The target is a peptidase inhibitor family I36 protein from an unclassified Streptomyces.

Target sequence: MRKFWPMVAVGMAAAFLPVAAPQTTAAQELCPPGKFCLFENSNGRGHWASYTSATADVRRQGLTAARADLNASKHAWCLWSQPNYKGTKKVLPRSNQGLHNLGGSFLSAASASTPLC

Starting nanobody binder (numbered sequentially along the chain): EVQLVESGGGLVQPGGSLRLSCAASGRTDDVFFMAWFRQAPGQEREFVAGINLYRGTTLYADSVRGRFTNSRDNSKNTLYLQMNSLRAEDTAVYYCAAMTELVTVSRNPKDAMAYWGQGTLVTVSS

Computed backbone of the complex, before any changes:
């Protein structure tokens, strides 16, 4: 089944009416402004946590792993597949347009504002 | 601290409408999400509607989608819940709640709320 983009009403588009149906993913709207948020499930459900600088192990905040992110911060972020900034590294750009599926499981993270990233 | 005061509850017939207000005061600078919850007798509080104050986006429980509308007064710290097409199952105490930027972990919207109002009773009865 094809999912519609959540759309705000957009001005002069004569033949297209925006779909006003709200998204059911509450965790996305609960990520504080300016924070980097990590989500246990790739769809943004379940546990989530927000960060300002780094976490050596997301499991200390109750996540089994990070599988999605929302980067509301002004920095790029690094993620690692193992705790303590070890294993496979993934670099996420500054700010994204919503929930992003990480395509894997990650256990530690650090902001580009820190020397760890 | 943040104080939340609900108003606008009352008795209404099925199919009727009612508008709830939640006035927020105090140290509201860190509040970025506000919500309505409700609690019927013998039930847990359940999420009804919420609004992200930065993005302006709204969330609705499936049971109220299309009937209830969340909004705010941009010049005031006041959240509104417009309730249309009311049904007997909407009878509950309605609570306003607020989340601050200080909450860093949560399983669900209810546990993320840092402040709660005292509630306003809505009764939908013939």
């Amino acid at each position: 089944m094809r999912k519609f983009w959540p759309m705000v009403a957009v001005g002069m588009a004569a033949a297209f009416l925006p779909v006003a149906a709200p998204q059911t993913t509450a965790a996305q709207e609960l990520c504080p402004p300016g924070k980097f948020c990590l989500f246990e499930n790739s769809n943004g459900r379940g546990h989530w946590a927000s960060y300002t600088s780094a976490t050596a192990d997301v499991r200390r905040q109750g996540l089994t792993a990070a599988r999605a992110d929302l980067n509301a911060s002004k920095h790029a972020w690094c993620l690692w597949s193992q705790p303590n900034y070890k294993g496979t590294k993934k670099v996420l750009p500054r700010s994204n347009q919503g929930l992003h599926n990480l395509g894997g499981s990650f256990l530690s993270a650090a902001s580009a504002s820190t020397p760890l990233c | 601290e943040v104080q939340l005061v609900e108003s606008g509850g009352g008795l209404v017939q099925p199919g009727g409408s009612l508008r709830l207000s939640c006035a927020a005061s105090g140290r509201t600078d860190d509040v970025f999400f506000m919500a309505w919850f409700r609690q019927a007798p013998g039930q847990e509080r359940e999420f009804v509607a919420g609004i992200n104050l930065y993005r302006g986006t709204t969330l609705y429980a499936d049971s109220v989608r299309g009937r209830f509308t969340n909004s705010r007064d941009n010049s005031k710290n006041t959240l509104y819940l417009q309730m249309n097409s009311l049904r007997a199952e909407d009878t509950a105490v309605y609570y306003c709640a607020a989340m601050t930027e200080l909450v860093t972990v949560s399983r669900n919207p209810k546990d993320a709320m840092a402040y709660w109002g005292q509630g306003t009773l809505v009764t939908v009865s013939s």

All structures and binding outcomes here are computed predictions, not measurements.

## Mutant 1

The template, meaning the best design so far, is initially the starting binder. Its R55 forms a salt bridge with target E29, V103 grazes target P32, W48 and S50, and R107 rests on target H47. Does R55K/V103L/R107D give it better predicted affinity?

Result: No, predicted affinity is far poorer, and no reliable complex emerges. Lysine may not reproduce arginine's pairing with E29, while aspartate shortens position 107 and reverses its charge.

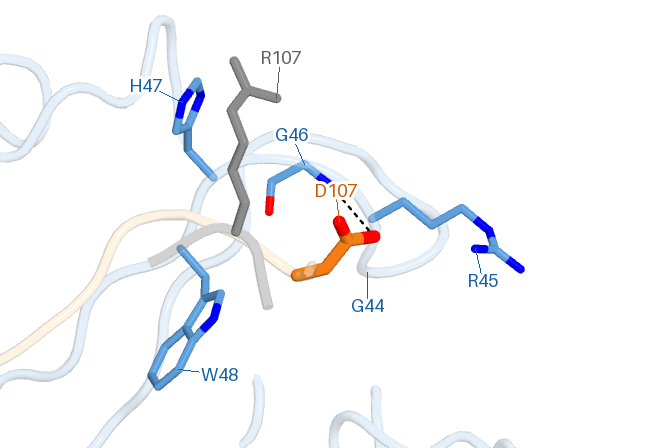
R107D beside target G46, H47 and W48, with the old side chain gray, the new one orange and target residues blue. These views use one predicted model apiece and draw its polar contacts as dashes; some don't hold up in repeat predictions, and the text doesn't count them.

## Mutant 2

In the binder's CDR3, V103 only skims target P32, W48 and S50, while P109 lies against target L30. Is the binder predicted to bind better with V103I/P109I?

Result: Yes, predicted binding is better, and this mutant becomes the template. In a shifted pose, I103 packs against P32 and makes a backbone hydrogen bond to S50, while I109 keeps the L30 contact. Binder E101 gains a backbone hydrogen bond to target K35. The larger nonpolar side chains probably fill the interface better, though neither edit is tested alone.

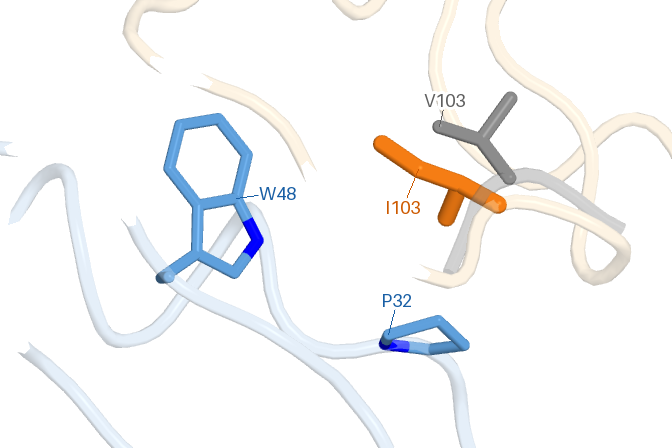
V103I with target P32 and W48.

## Mutant 3

Binder T57 touches target E29, L59 touches target A26 and E29, and E101 meets target P33 and K35. What happens to predicted affinity when T57L/L59R/E101D is introduced?

Result: Predicted affinity falls sharply, with no trustworthy pose. Removing a hydroxyl beside E29, putting a charge against A26 or shortening the side chain at P33 could each contribute.

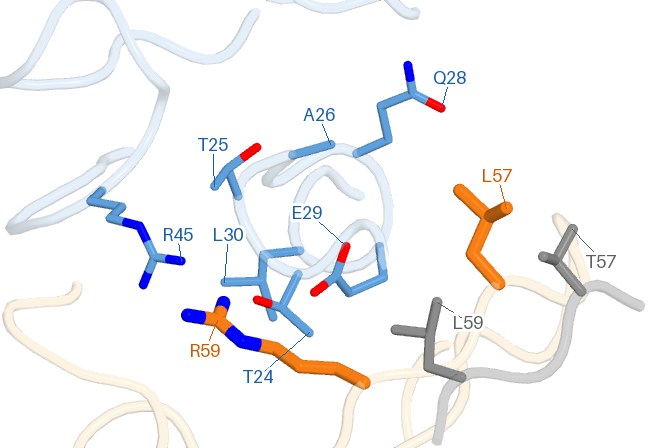
L59R and T57L near target A26, Q28 and E29.

## Mutant 4

Binder F33 sits on target L30, L59 on target A26 and E29, and I103 on target P32, with a backbone bond to S50. Does F33Q/L59T/I103Y disrupt the modelled association?

Result: Yes, modelled association is severely disrupted, leaving the binder's placement uncertain. Two hydrophobic side chains become smaller and polar, and tyrosine may be too bulky beside P32.

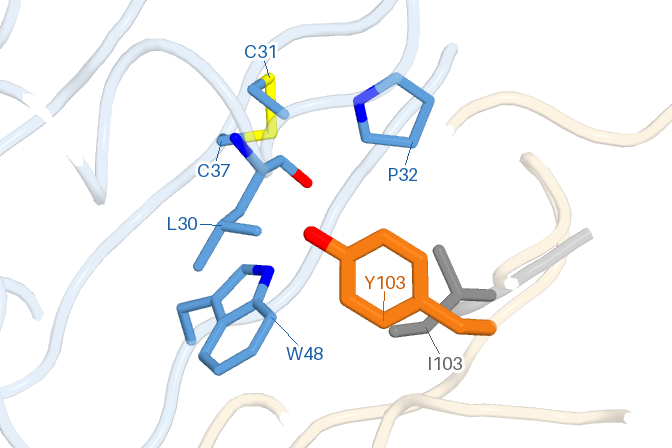
I103Y, overlaid on the template's pose, near target P32 and W48.

## Mutant 5

Binder F32, in CDR1, spans target L30, C31, P32 and P33. R55 touches target Q28 and pairs with E29, and L59 contacts target A26 and E29. Does F32I/R55F/L59I improve on the template's predicted affinity?

Result: No, predicted affinity is much poorer, and no convincing complex forms. Phenylalanine at 55 cannot make a salt bridge, and isoleucine at 32 probably covers less of the target than a flat ring does.

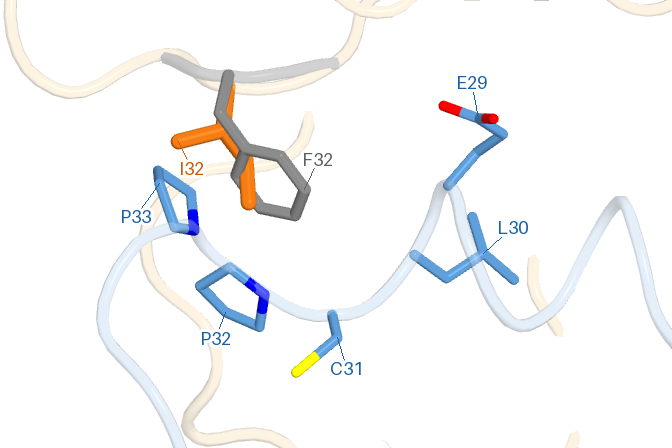
F32I, overlaid on the template's pose, beside target L30 through P33.

## Mutant 6

Binder V105 contacts target A49 and Q61, N108 brushes target W48, and I109 leans on target L30. Is binding expected to be better with V105A/N108Y/I109L?

Result: Yes, expected binding is better, and all three edits enter the template. The new residues keep the same partners, with Y108 still only brushing W48, and binder E101 now also packs against target P32. A smaller residue at 105 or a reshaped one at 109 may let CDR3 settle more snugly, but the contacts do not single out a cause.

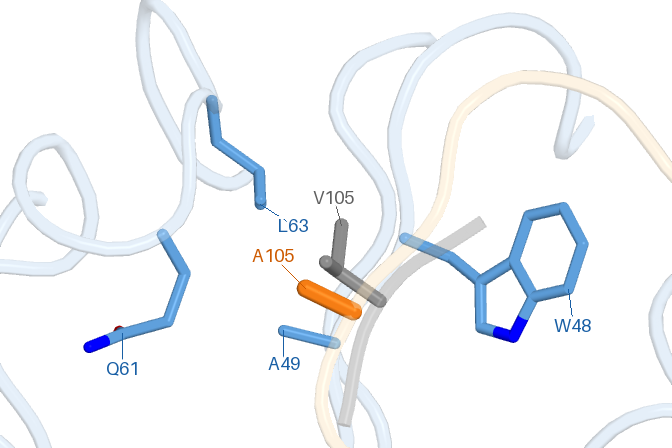
V105A with target W48, A49 and Q61.

## Mutant 7

Binder F32 covers target L30 through P33, and I103 meets target P32 and S50. S106 lies against target W48, their backbones hydrogen-bonded. How does predicted affinity respond to F32E/I103F/S106N?

Result: Predicted affinity drops steeply, and no dependable pose is found. Glutamate brings charge to a largely nonpolar patch, while the bigger residues at 103 and 106 may crowd the backbone bonds.

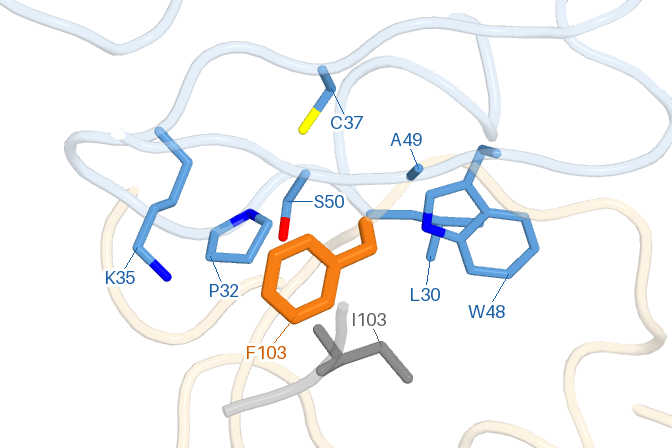
I103F, overlaid on the template's pose, near target P32, W48 and S50.

## Mutant 8

Binder F32 and F33 both touch target L30, with F32 extending to P33, and T57 contacts target T24 and E29. Is F32V/F33L/T57I predicted to disrupt association?

Result: Yes, predicted association is badly disrupted, with no clear binding position. All three replacements are hydrophobic, so that property alone seems insufficient. The two rings or the threonine hydroxyl may matter.

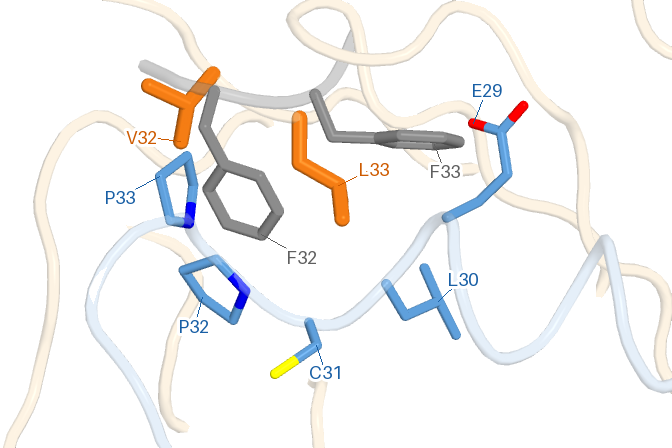
F32V and F33L beside target L30 through P33.

## Mutant 9

Binder F32 and Y54 flank target P33, and F32 also reaches target L30, C31 and P32. Does F32W/Y54R give better computed affinity than the template has?

Result: No, computed affinity is far poorer, and the complex is unresolved. Aromatic faces pack well on proline, so losing Y54 may be costly. Tryptophan stays aromatic but could be too large.

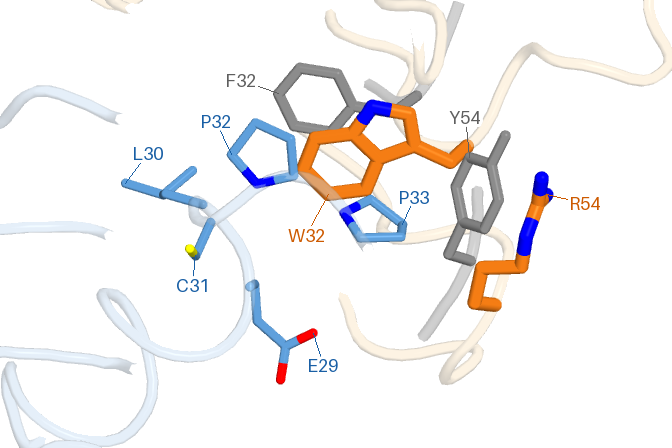
F32W and Y54R near target L30, P32 and P33.

## Mutant 10

Binder A105 sits against target A49 and Q61, and L109 against target L30. Is the binder predicted to bind better with A105V/L109P?

Result: No, predicted binding is much worse, without a credible pose. Both edits restore starting residues, but now alongside I103 and Y108. This suggests that A105, L109 or both matter in the reworked loop, and that Y108 does not sustain the earlier gain without them.

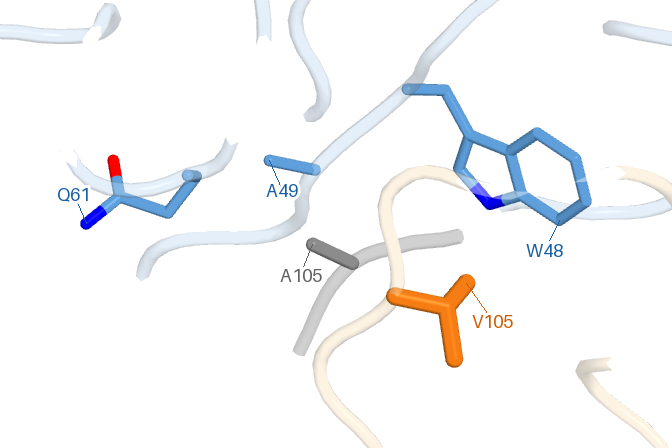
A105V, overlaid on the template's pose, with target W48, A49 and Q61.

## Mutant 11

Binder N52 hydrogen-bonds to the backbone of target E29, Y54 rests on target P33, and S106 pairs its backbone with target W48. What does N52Q/Y54R/S106Y do to predicted affinity?

Result: Predicted affinity falls a long way, and the binder cannot be reliably placed. Glutamine's extra carbon may misposition the amide, arginine removes a ring from P33, and tyrosine may not fit beside W48.

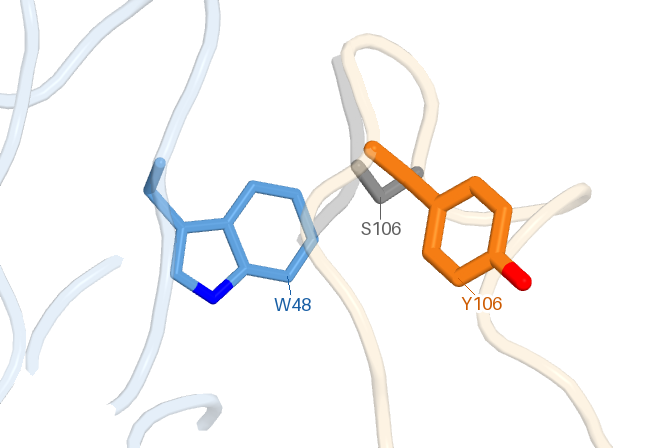
S106Y with target W48.

## Mutant 12

Binder T104 makes a backbone-to-backbone hydrogen bond with target S50, and R107 lies on target H47. Does T104I/R107G disrupt association in the model?

Result: Yes, modelled association is strongly disrupted. The pose moves, and I104 loses the bond, only skimming target A49, S50 and Q61. G107 scarcely reaches target G46 and H47, and binder A105 leaves target A49. A new hydrogen bond from binder N52 to target E29 evidently does not compensate for the looser CDR3.

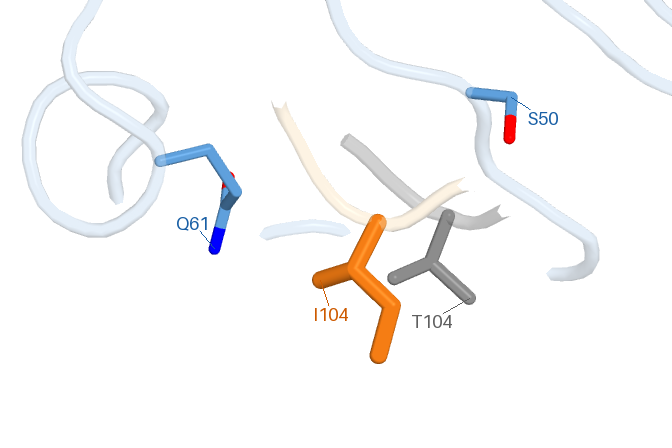
T104I near target S50 and Q61, with the template overlaid on the mutant's pose.

## Mutant 13

Binder M99 grazes target L30, I103 packs against target P32, and both I103 and T104 make backbone bonds to target S50. Does M99W/I103V/T104V give better predicted affinity?

Result: No, predicted affinity is far poorer, with no well-defined complex. Tryptophan may overfill the space near L30, and valine at 103 probably gives up packing on P32. The effect of T104V cannot be separated from these.

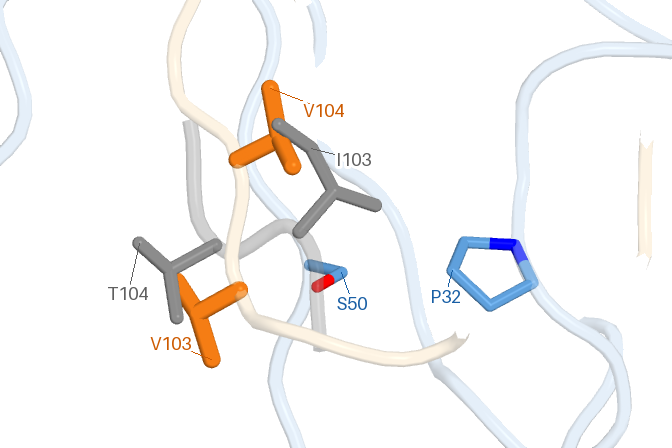
I103V and T104V, overlaid on the template's pose, with target P32 and S50.

## Mutant 14

Binder F33 contacts target L30, and Y54 contacts target P33. E101 lies on target P32 and P33, with a backbone bond to K35. Is modelled binding better with F33E/Y54L/E101M?

Result: No, modelled binding is much worse, and the pose is uncertain. Two aromatic contacts are removed and a carboxylate is introduced near nonpolar L30, which could mask any effect of methionine.

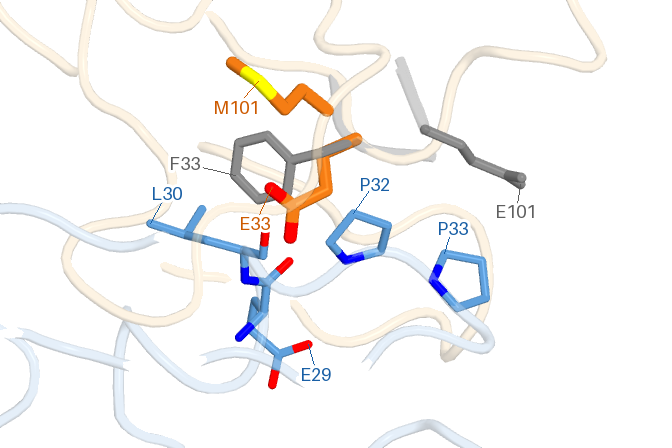
E101M and F33E, overlaid on the template's pose, near target L30, P32 and P33.

## Mutant 15

Binder T104 pairs its backbone with target S50, while Y108 makes only slight contact with target W48. What happens to computed affinity with T104I/Y108V?

Result: Computed affinity falls heavily. The binder shifts, leaving I104 and V108 just brushing W48. Positions 103 and 104 both lose their bonds to S50, and E101 leaves target P33, although binder N52 gains a hydrogen bond to target E29. Both mutants carrying T104I lose the backbone pairing at 104, suggesting that isoleucine is too large there.

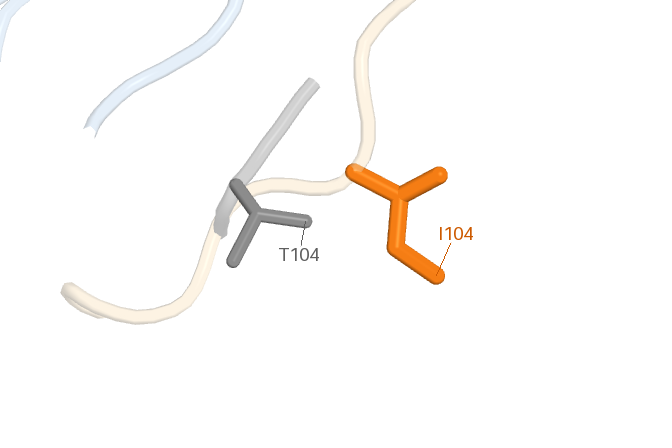
T104I, with the template overlaid on the mutant's pose and no target residue close enough to draw.

## Mutant 16

Binder T104 and S106 pair their backbones with target S50 and W48, respectively, and R107 contacts target H47. Is T104S/S106E/R107Y expected to disrupt association?

Result: Yes, a major disruption is expected, and no reliable pose remains. Side chains can affect backbone bonds indirectly: serine favors an extended strand less than threonine does, and glutamate or tyrosine may crowd the target's strand.

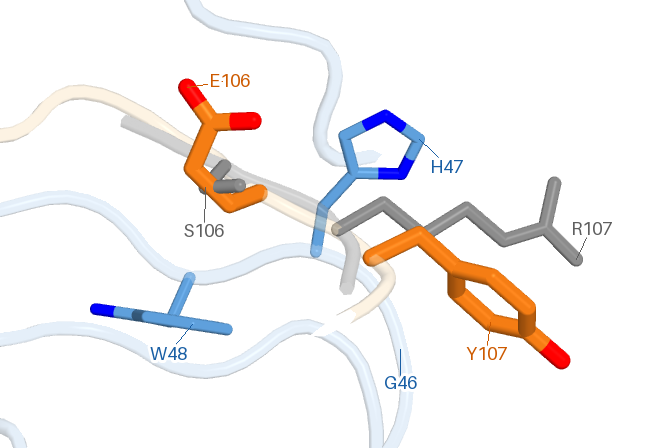
R107Y and S106E, overlaid on the template's pose, with target G46, H47 and W48.

## Mutant 17

Binder F32 lies across target L30 through P33, L59 touches target A26 and E29, and A112 touches target W48. Does F32N/L59H/A112V give better predicted affinity than the template has?

Result: No, predicted affinity is much poorer, and the complex is ill-defined. Polar residues replace two nonpolar contacts, and valine may need more room than W48 leaves.

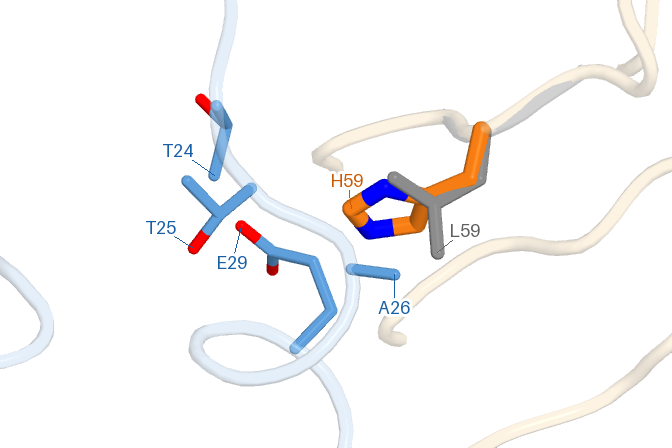
L59H, overlaid on the template's pose, near target T24, A26 and E29.

## Mutant 18

Binder E101 contacts target P32 and P33 and makes a backbone bond to K35. T104 pairs with target S50, and Y108 grazes target W48. Is the binder predicted to bind better with E101I/T104V/Y108N?

Result: Yes, predicted binding is better, and this mutant becomes the template. The contacts persist, including the backbone bonds at 101 and 104, so they do not explain the gain directly. Isoleucine plausibly suits the two prolines better than glutamate, and valine keeps threonine's size and branching without isoleucine's extra carbon. Position 108 returns to asparagine and stays marginal.

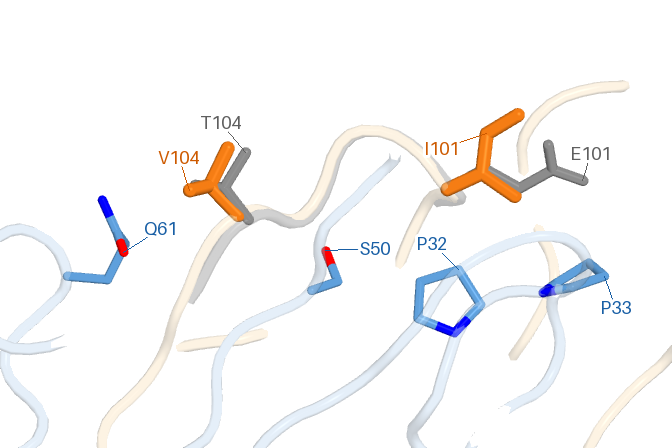
E101I and T104V with target P32, P33, S50 and Q61.

## The best design

Mutant 18 is the best overall, with a confidently modelled interface and far better predicted binding than the starting binder. Its net edits, E101I/V103I/T104V/V105A/P109L, all lie in CDR3.

Final sequence: EVQLVESGGGLVQPGGSLRLSCAASGRTDDVFFMAWFRQAPGQEREFVAGINLYRGTTLYADSVRGRFTNSRDNSKNTLYLQMNSLRAEDTAVYYCAAMTILIVASRNLKDAMAYWGQGTLVTVSS

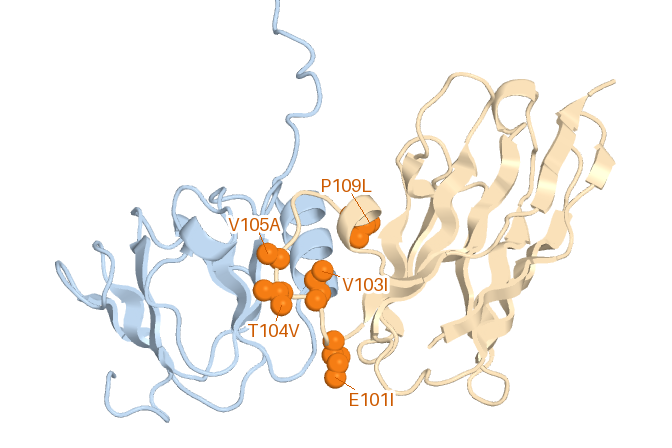
The whole final complex, with the target pale blue, the binder pale orange and side chains that differ from the start shown as orange spheres.

## What this target wants

Because edits always come in groups, preferences at single positions are inferences.

Over target L30 through P33, the predictions favor nonpolar cover: aromatic rings at binder F32, F33 and Y54, and aliphatic side chains at I101, I103 and L109. Around target E29, they favor keeping binder N52 and T57 for hydrogen bonds and R55 for the salt bridge, with L59 packing against target A26.

Along target W48 to S50, they favor backbone hydrogen bonds from binder I103, V104 and S106. Compact residues suit this stretch: valine or threonine at 104, alanine at 105 and 112, and serine at 106. Binder R107 adds packing on target H47, while position 108 contributes little direct contact.

The predictions argue against mutants that replace binder F32, F33 or Y54, disturb the residues around target E29, or put an aromatic ring at 103, isoleucine at 104 or anything larger than serine at 106.